# Design review of a minibinder against a ParE-like toxin

The target was a bacterial ParE-like toxin domain-containing protein, possibly a single domain of it. Its binding site combined a helical surface of hydrophobic and charged side chains with neighbouring strands.

Target sequence: MKIRRSASFFKDYKNLPAQIQIRADKQLLSLVENPKHPSLRIKKLRGTDIFEIRVTQGYRLTFKIEKEFLILRRIGTHDLLKQEGRR

Starting binder, 91 residues: MEKAERDFNKLVSEAVKELEKLGDKYEKTKDEKAFLKSFEKLRKKVIRKLKKLAKKFKDDKGIKFVKKFGASFPPRLILRAKLVLNKDPED

Here is the predicted structure of the unmutated complex.
């Protein structure tokens, strides 16, 4: 699985507190190594092809899968990511 | 065990800061070869420092801490480099 990221994801990521970046790194390594690993708590956002994983209790990460690419979309707080399900 | 964790965290923090500087430079220059060359030097330095840290502790608890957490950090560094470049290194 090849990893890619949106420009929005990269901006989101760079603005995270350092402690949250560390936890995001660990979750992304797990996602890349075994995307079906149960610790990721992957869920599909209702009415979309967008998936979400838990980074911390307050932080989430969204992505989509297109062929061999895992495309990171956004990372942030619950309120930030509410927009993923809107038009 | 607290000392081993502090030393490891310091090594990680310094490596992350150095990679951030390389990424900022790459964003300005778009010079992939220079980024990869500097990243390879950073990666080798981190691996050497992790090995030295593991040898520094004669206590089994300290050794296990560094081996357990130290093995996960080089892949994290590679992941961050992939995010900077937004591509796979060496297909």
């Amino acid at each position: 699985m090849k990893i890619r990221r949106s420009a929005s994801f990269f901006k989101d990521y760079k603005n995270l507190p350092a402690q949250i970046q560390i936890r995001a790194d660990k979750q992304l390594l797990s996602l890349v190594e075994n995307p079906k690993h149960p610790s990721l708590r992957i869920k599909k956002l209702r009415g979309t092809d967008i998936f979400e994983i838990r980074v911390t209790q307050g932080y989430r990460l969204t992505f989509k899968i297109e062929k061999e690419f895992l495309i990171l979309r956004r990372i942030g707080t619950h309120d930030l990511l509410k927009q993923e399900g809107r038009r | 065990m607290e000392k081993a964790e502090r030393d490891f965290n310091k090594l990680v923090s310094e490596a992350v800061k150095e990679l951030e500087k390389l990424g900022d430079k790459y964003e300005k220059t778009k010079d992939e070869k220079a980024f990869l060359k500097s990243f390879e030097k950073l990666r080798k330095k981190v691996i050497r420092k992790l090995k030295k840290l593991a040898k520094k502790f004669k206590d089994d608890k300290g050794i296990k801490f560094v081996k357990k957490f130290g093995a996960s950090f080089p892949p994290r560094l590679i992941l961050r480099a992939k995010l900077v470049l937004n591509k796979d290194p060496e297909d």

At the start, binder helix 3 laid Arg76, Leu79 and Arg80 around target Asp25, and Leu83 against target Arg5, Phe10 and Tyr13. The loop after it ran beside the target's N-terminal strand.

All structures and binding outcomes were computed rather than measured, so they may be mistaken. Each trial made one change to the template, meaning the best binder up to that point.

## Trial 1: p.Arg76Tyr

Binder Arg76 lay against target Ile22, Asp25 and Leu29 and formed a salt bridge with Asp25. With tyrosine there, the design ranked far lower. No reliable pose emerged, but losing the positive charge beside the aspartate was a plausible cause.

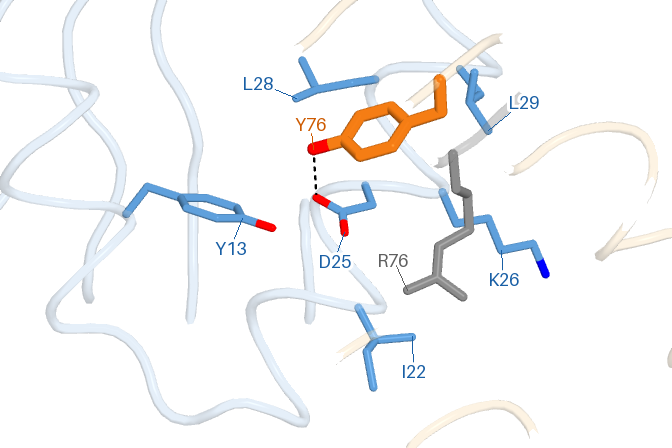
Binder p.Arg76Tyr, with the old side chain gray, the new one orange, and target residues including Ile22, Asp25 and Leu29 blue. Throughout, dashed lines are the polar contacts of just the one model drawn; the text follows the consensus of the predictions, so the two can differ.

## Trial 2: p.Leu79Asp

Aspartate replaced binder Leu79, which rested on target Asp25, Leu28 and Leu29. Predicted binding was much weaker. The complex could not be modelled with confidence; a carboxylate probably suited neither the leucines nor the nearby acid.

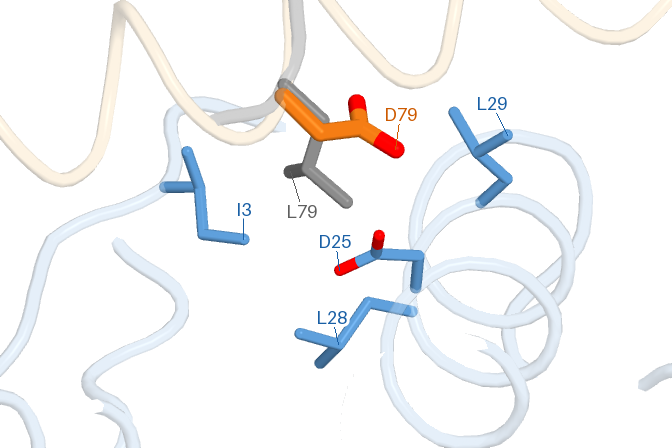
Binder p.Leu79Asp, laid onto the template's pose, with target Asp25, Leu28 and Leu29.

## Trial 3: p.Asp88Glu

In the binder's C-terminal loop, Asp88 touched target Lys2 and paired with Arg4. Glutamate was predicted to be tolerated, and the template stayed. It kept the salt bridge and added a backbone hydrogen bond with target Arg5 and contact with Ile71, gains perhaps offset by approaching the like charge of target Glu66.

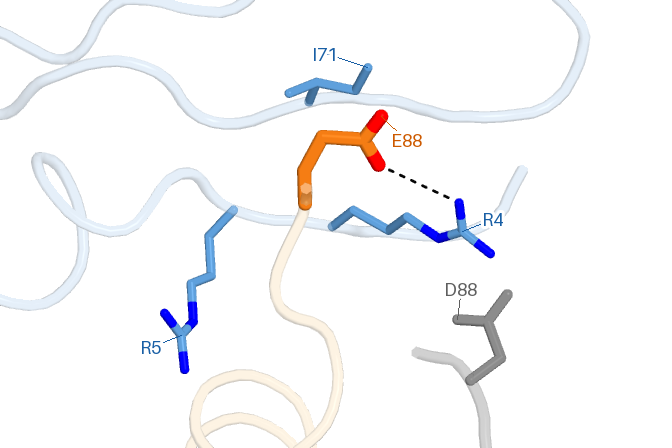
Binder p.Asp88Glu, the old binder laid onto the new pose, with target Arg4, Arg5 and Ile71.

## Trial 4: p.Lys82Phe

Lys82, on binder helix 3, only grazed target Ile3. The phenylalanine variant scored below the template. Its ring settled on Ile3, but binder Pro75 and Leu79 lost target Leu29, and binder Arg80 moved its hydrogen bond from target Tyr13 to Gln21. The bulky ring may have shifted the helix.

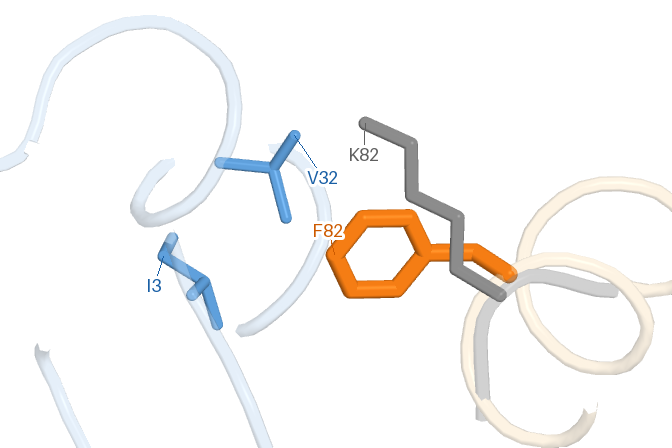
Binder p.Lys82Phe with target Ile3 and Val32.

## Trial 5: p.Leu79Val

This change shortened the binder side chain facing target Asp25, Leu28 and Leu29. It was predicted to be damaging. Valine reached only the leucines, and binder Arg76 lost its salt bridge, suggesting that a small, beta-branched residue filled the space less well.

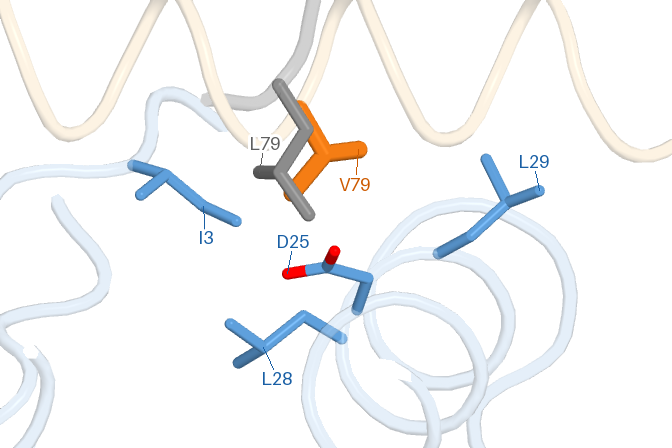
Binder p.Leu79Val with target Asp25, Leu28 and Leu29.

## Trial 6: p.Leu79Arg

Binder Leu79, against the same target aspartate and leucines, next became arginine. The design scored far below the template and had no dependable pose. Both charges had now fared poorly, implying that the hydrophobic patch mattered more here than any pairing with target Asp25.

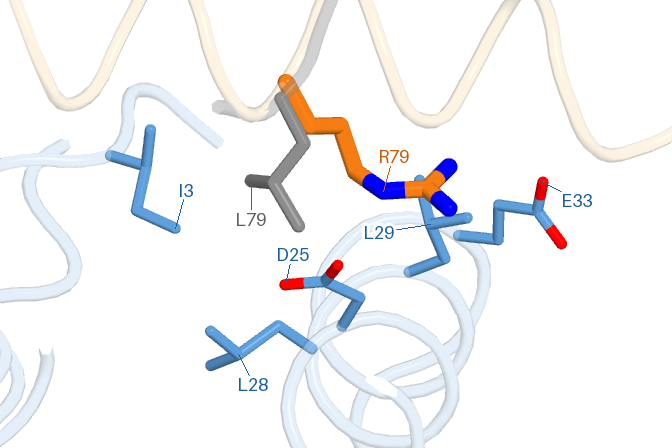
Binder p.Leu79Arg, laid onto the template's pose, with target Asp25, Leu28, Leu29 and Glu33.

## Trial 7: p.Lys82Leu

Leucine replaced binder Lys82, at the edge of target Ile3. The variant ranked about level and was not kept. Leu82 found no lasting contact, so it may have avoided the crowding suspected for phenylalanine while adding nothing itself.

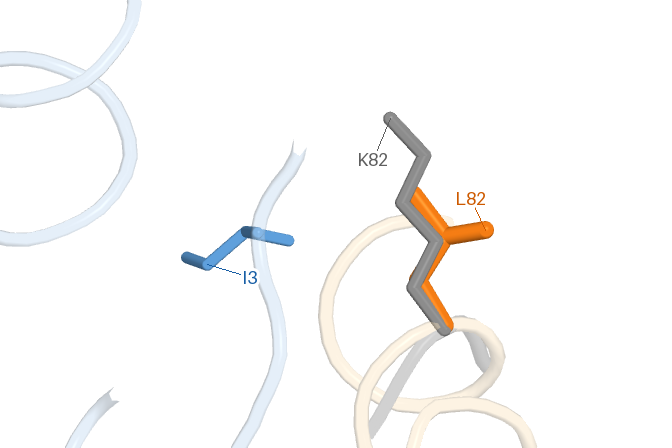
Binder p.Lys82Leu with target Ile3.

## Trial 8: p.Phe69Glu

Phe69, earlier along binder helix 3, had no consistent contact with the target. Glutamate was predicted to be advantageous, and this design became the template. Glu69 formed a salt bridge with target Lys26, which probably extended the interface. Binder Arg76 also met Lys26, while giving up target Ile22 and its bridge to Asp25.

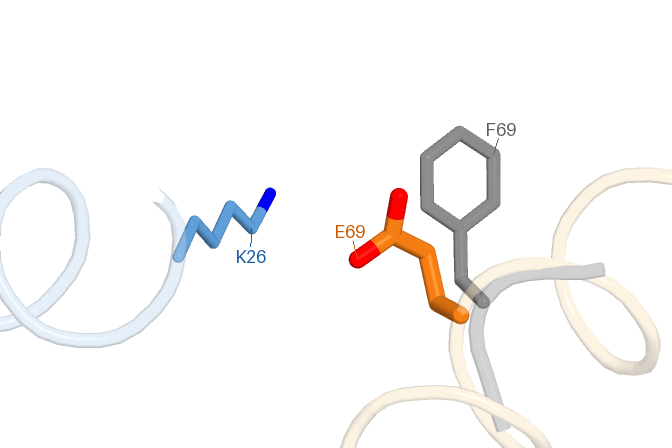
Binder p.Phe69Glu with target Lys26.

## Trial 9: p.Glu90Asn

Near the binder's C-terminus, Glu90 had no stable target partner. With asparagine, predicted binding was stronger, and the change was carried forward. Asn90 merely brushed target Glu66, so the benefit more likely came from removing a negative charge near that acid than from new packing.

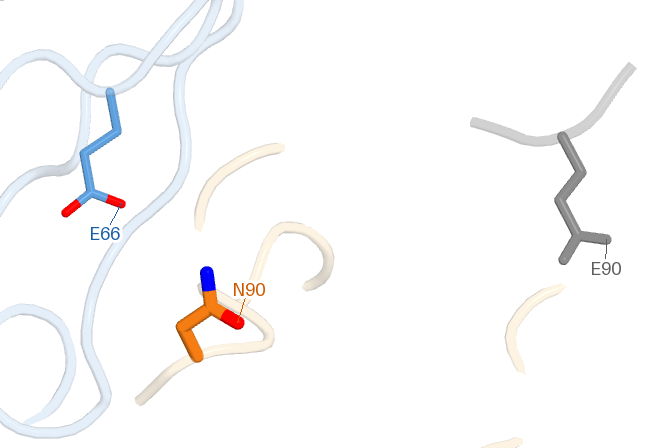
Binder p.Glu90Asn, the old binder laid onto the new pose, with target Glu66.

## Trial 10: p.Arg76Tyr

Tyrosine was tried in the updated template, where binder Arg76 touched target Asp25, Lys26 and Leu29 without a salt bridge. The variant ranked lower. Tyr76 kept those neighbours and added target Ile22, suggesting that broader packing could not replace a positive charge near Asp25.

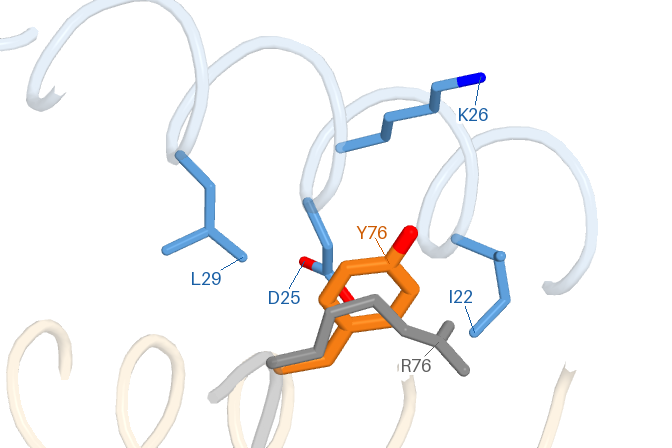
Binder p.Arg76Tyr with target Ile22, Asp25, Lys26 and Leu29.

## Trial 11: p.Arg80Met

Binder Arg80 hydrogen-bonded to target Tyr13 and formed a salt bridge with Asp25. Methionine was predicted to be severely damaging. It simply leaned on Tyr13, and binder Arg76 lost target Lys26 and Leu29. Methionine offered length without a guanidinium group, so the missing polar interactions were the likely cause.

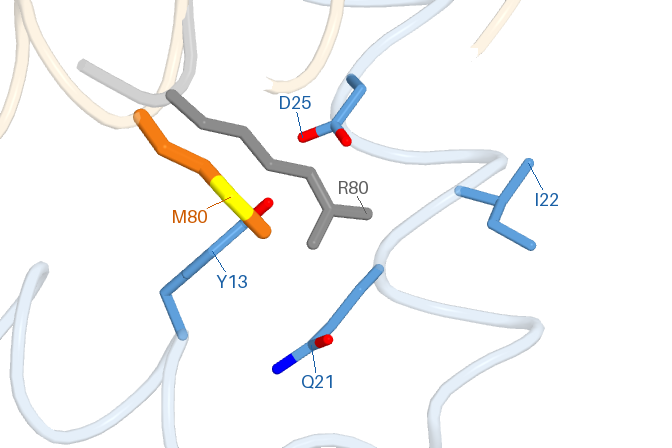
Binder p.Arg80Met with target Tyr13, Gln21, Ile22 and Asp25.

## Trial 12: p.Val12Thr

Val12 sat in binder helix 1, away from the target. The threonine variant scored above the template and replaced it. Thr12 made no target contact either, and the interface did not explain the gain. In the new template, binder Arg76 lay off target Leu29 and was again modelled bridging to Asp25.

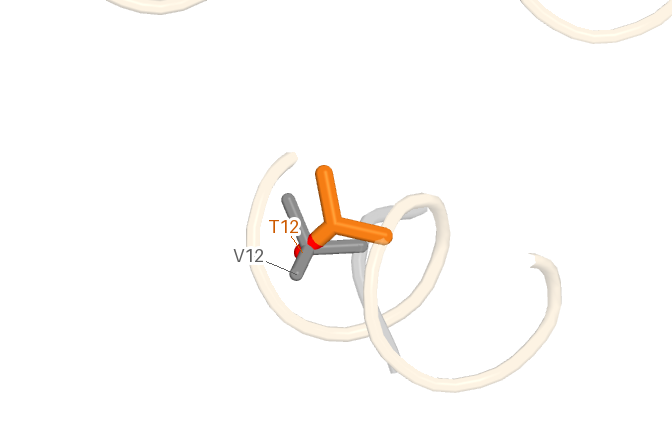
Binder p.Val12Thr, with no target residue close enough to draw.

## Trial 13: p.Glu14Asp

Glu14, also in binder helix 1 and clear of the target, was shortened to aspartate. Predicted binding was essentially unchanged, and the template stood. Asp14 kept the charge and stayed outside the interface, which probably accounted for the result.

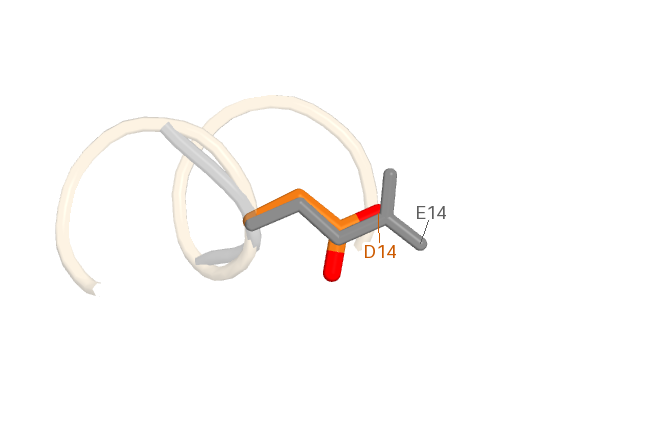
Binder p.Glu14Asp, with no target residue near enough to show.

## Trial 14: p.Arg76Ile

Binder Arg76 now lay against target Ile22, Asp25 and Lys26, with its salt bridge in place. Isoleucine ranked far lower. It touched Asp25 and Lys26 but missed Ile22, and binder Asn86 rearranged along the target strand. Lost charge and reach were likely responsible.

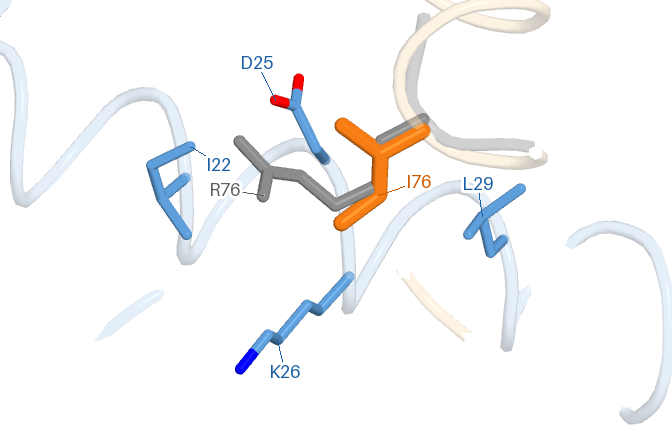
Binder p.Arg76Ile with target Ile22, Asp25, Lys26 and Leu29.

## Trial 15: p.Glu2Ser

Glu2, at the start of binder helix 1, had no target partner. Serine scored about level and was not adopted. It too stayed clear of the target, and the contacts gained and lost around the binder's C-terminal loop apparently had little net effect.

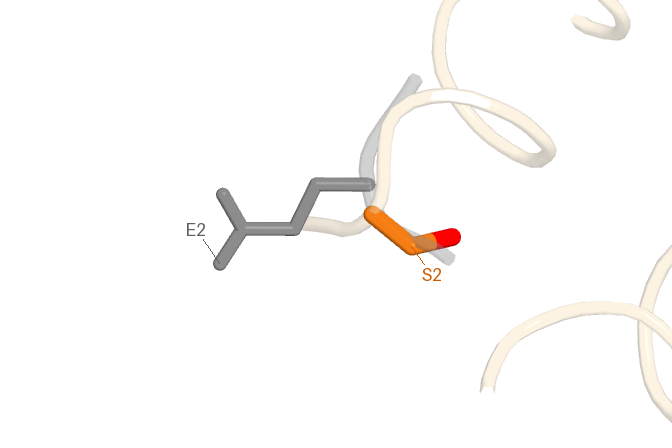
Binder p.Glu2Ser, with no target residue within drawing range.

## Trial 16: p.Lys87Gln

In the binder loop, Lys87 rested against target Arg5. Glutamine was predicted to be tolerated, leaving the template as it was. It hydrogen-bonded to Arg5 and also reached target Ala7. Such a bond may have gained little because it competed with water.

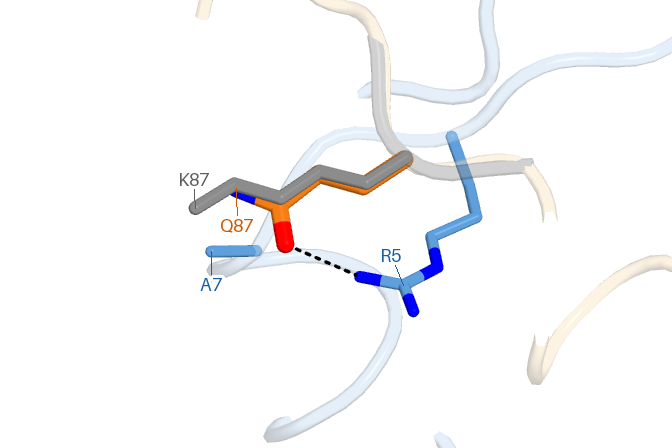
Binder p.Lys87Gln with target Arg5 and Ala7.

## Trial 17: p.Arg76Tyr

Tyrosine again replaced binder Arg76, which here touched target Ile22 and Lys26 and paired with Asp25. Predicted binding was far weaker. The ring met target Asp25, Lys26 and Leu29. Tyrosine cost most in the templates that had the salt bridge, consistent with that pairing being valuable.

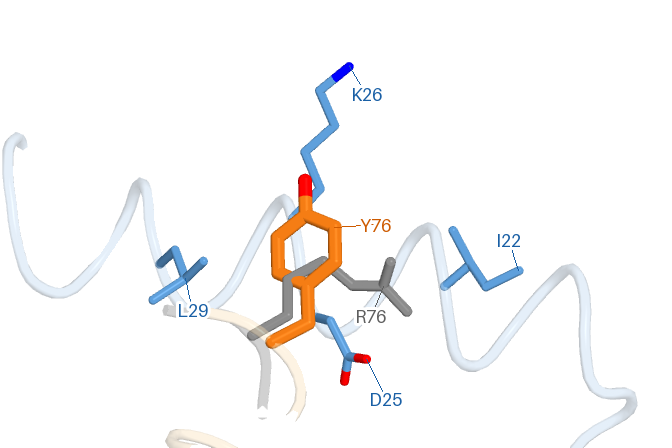
Binder p.Arg76Tyr with target Ile22, Asp25, Lys26 and Leu29.

## Trial 18: p.Leu83Met

Binder Leu83 nestled among target Arg5, Phe9, Phe10 and Tyr13, its backbone hydrogen-bonded to Arg5. Methionine ranked alongside the template and was not retained. It kept that bond and the packing with Phe9 and Tyr13, so a flexible hydrophobic residue of similar size seemed sufficient.

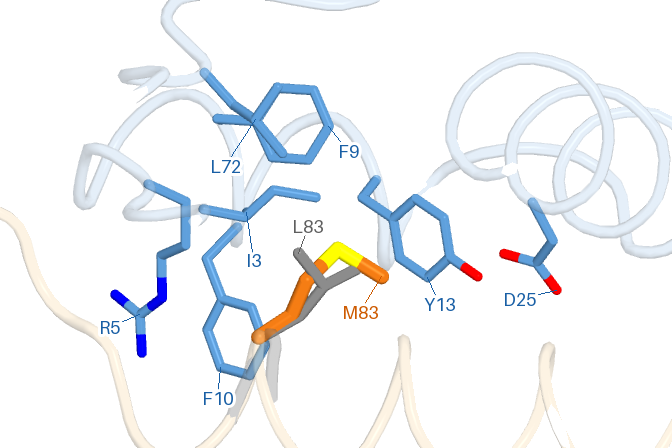
Binder p.Leu83Met with target residues including Arg5, Phe9, Phe10 and Tyr13.

## Trial 19: p.Arg76Glu

This change reversed the charge of binder Arg76, the partner of target Asp25 and neighbour of Ile22 and Lys26. It was predicted to be highly damaging. Glu76 touched target Asp25, Lys26 and Leu29, but placing acid beside acid probably turned attraction into repulsion.

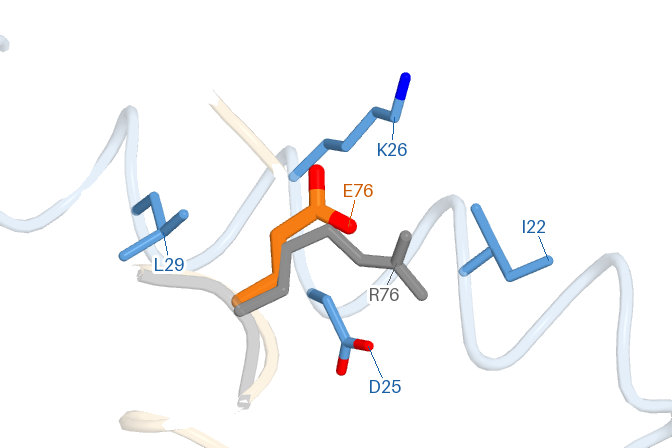
Binder p.Arg76Glu with target Ile22, Asp25, Lys26 and Leu29.

## The final design

The best design, from trial 12, carried p.Val12Thr + p.Phe69Glu + p.Glu90Asn. It ranked far higher than the start, and its interface was predicted with confidence.

Final sequence: MEKAERDFNKLTSEAVKELEKLGDKYEKTKDEKAFLKSFEKLRKKVIRKLKKLAKKFKDDKGIKFVKKEGASFPPRLILRAKLVLNKDPND

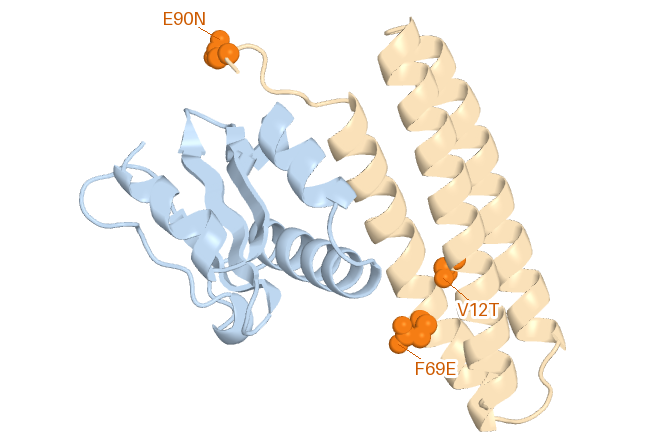
The whole final complex, with the target pale blue, the binder pale orange, and side chains that differ from the start as orange spheres.

## What the target wanted from a binder

The predictions favored a helix presenting arginines at binder positions 76 and 80 to target Asp25, with Arg80 also hydrogen-bonding to target Tyr13. They favored leucine at 79 against target Leu28 and Leu29, and accepted leucine or methionine at 83 against the target's aromatic cluster. Glutamate at binder position 69, facing target Lys26, added a predicted advantage.

In the final model, binder Asn86 and Asp88 paired with the backbone of target Arg5. This loop tolerated glutamine at 87 and glutamate at 88, and neutral asparagine ranked above glutamate at 90, near target Glu66. Threonine was favored at binder position 12 for no evident interface reason.

The predictions argued against tyrosine, isoleucine or glutamate at binder position 76, methionine at 80, a charged or smaller residue at 79, and phenylalanine at 82. Extra contacts alone often left a design no better placed; the predictions favored keeping positive charge around target Asp25 and a well-fitted hydrophobic side chain on the leucines beside it.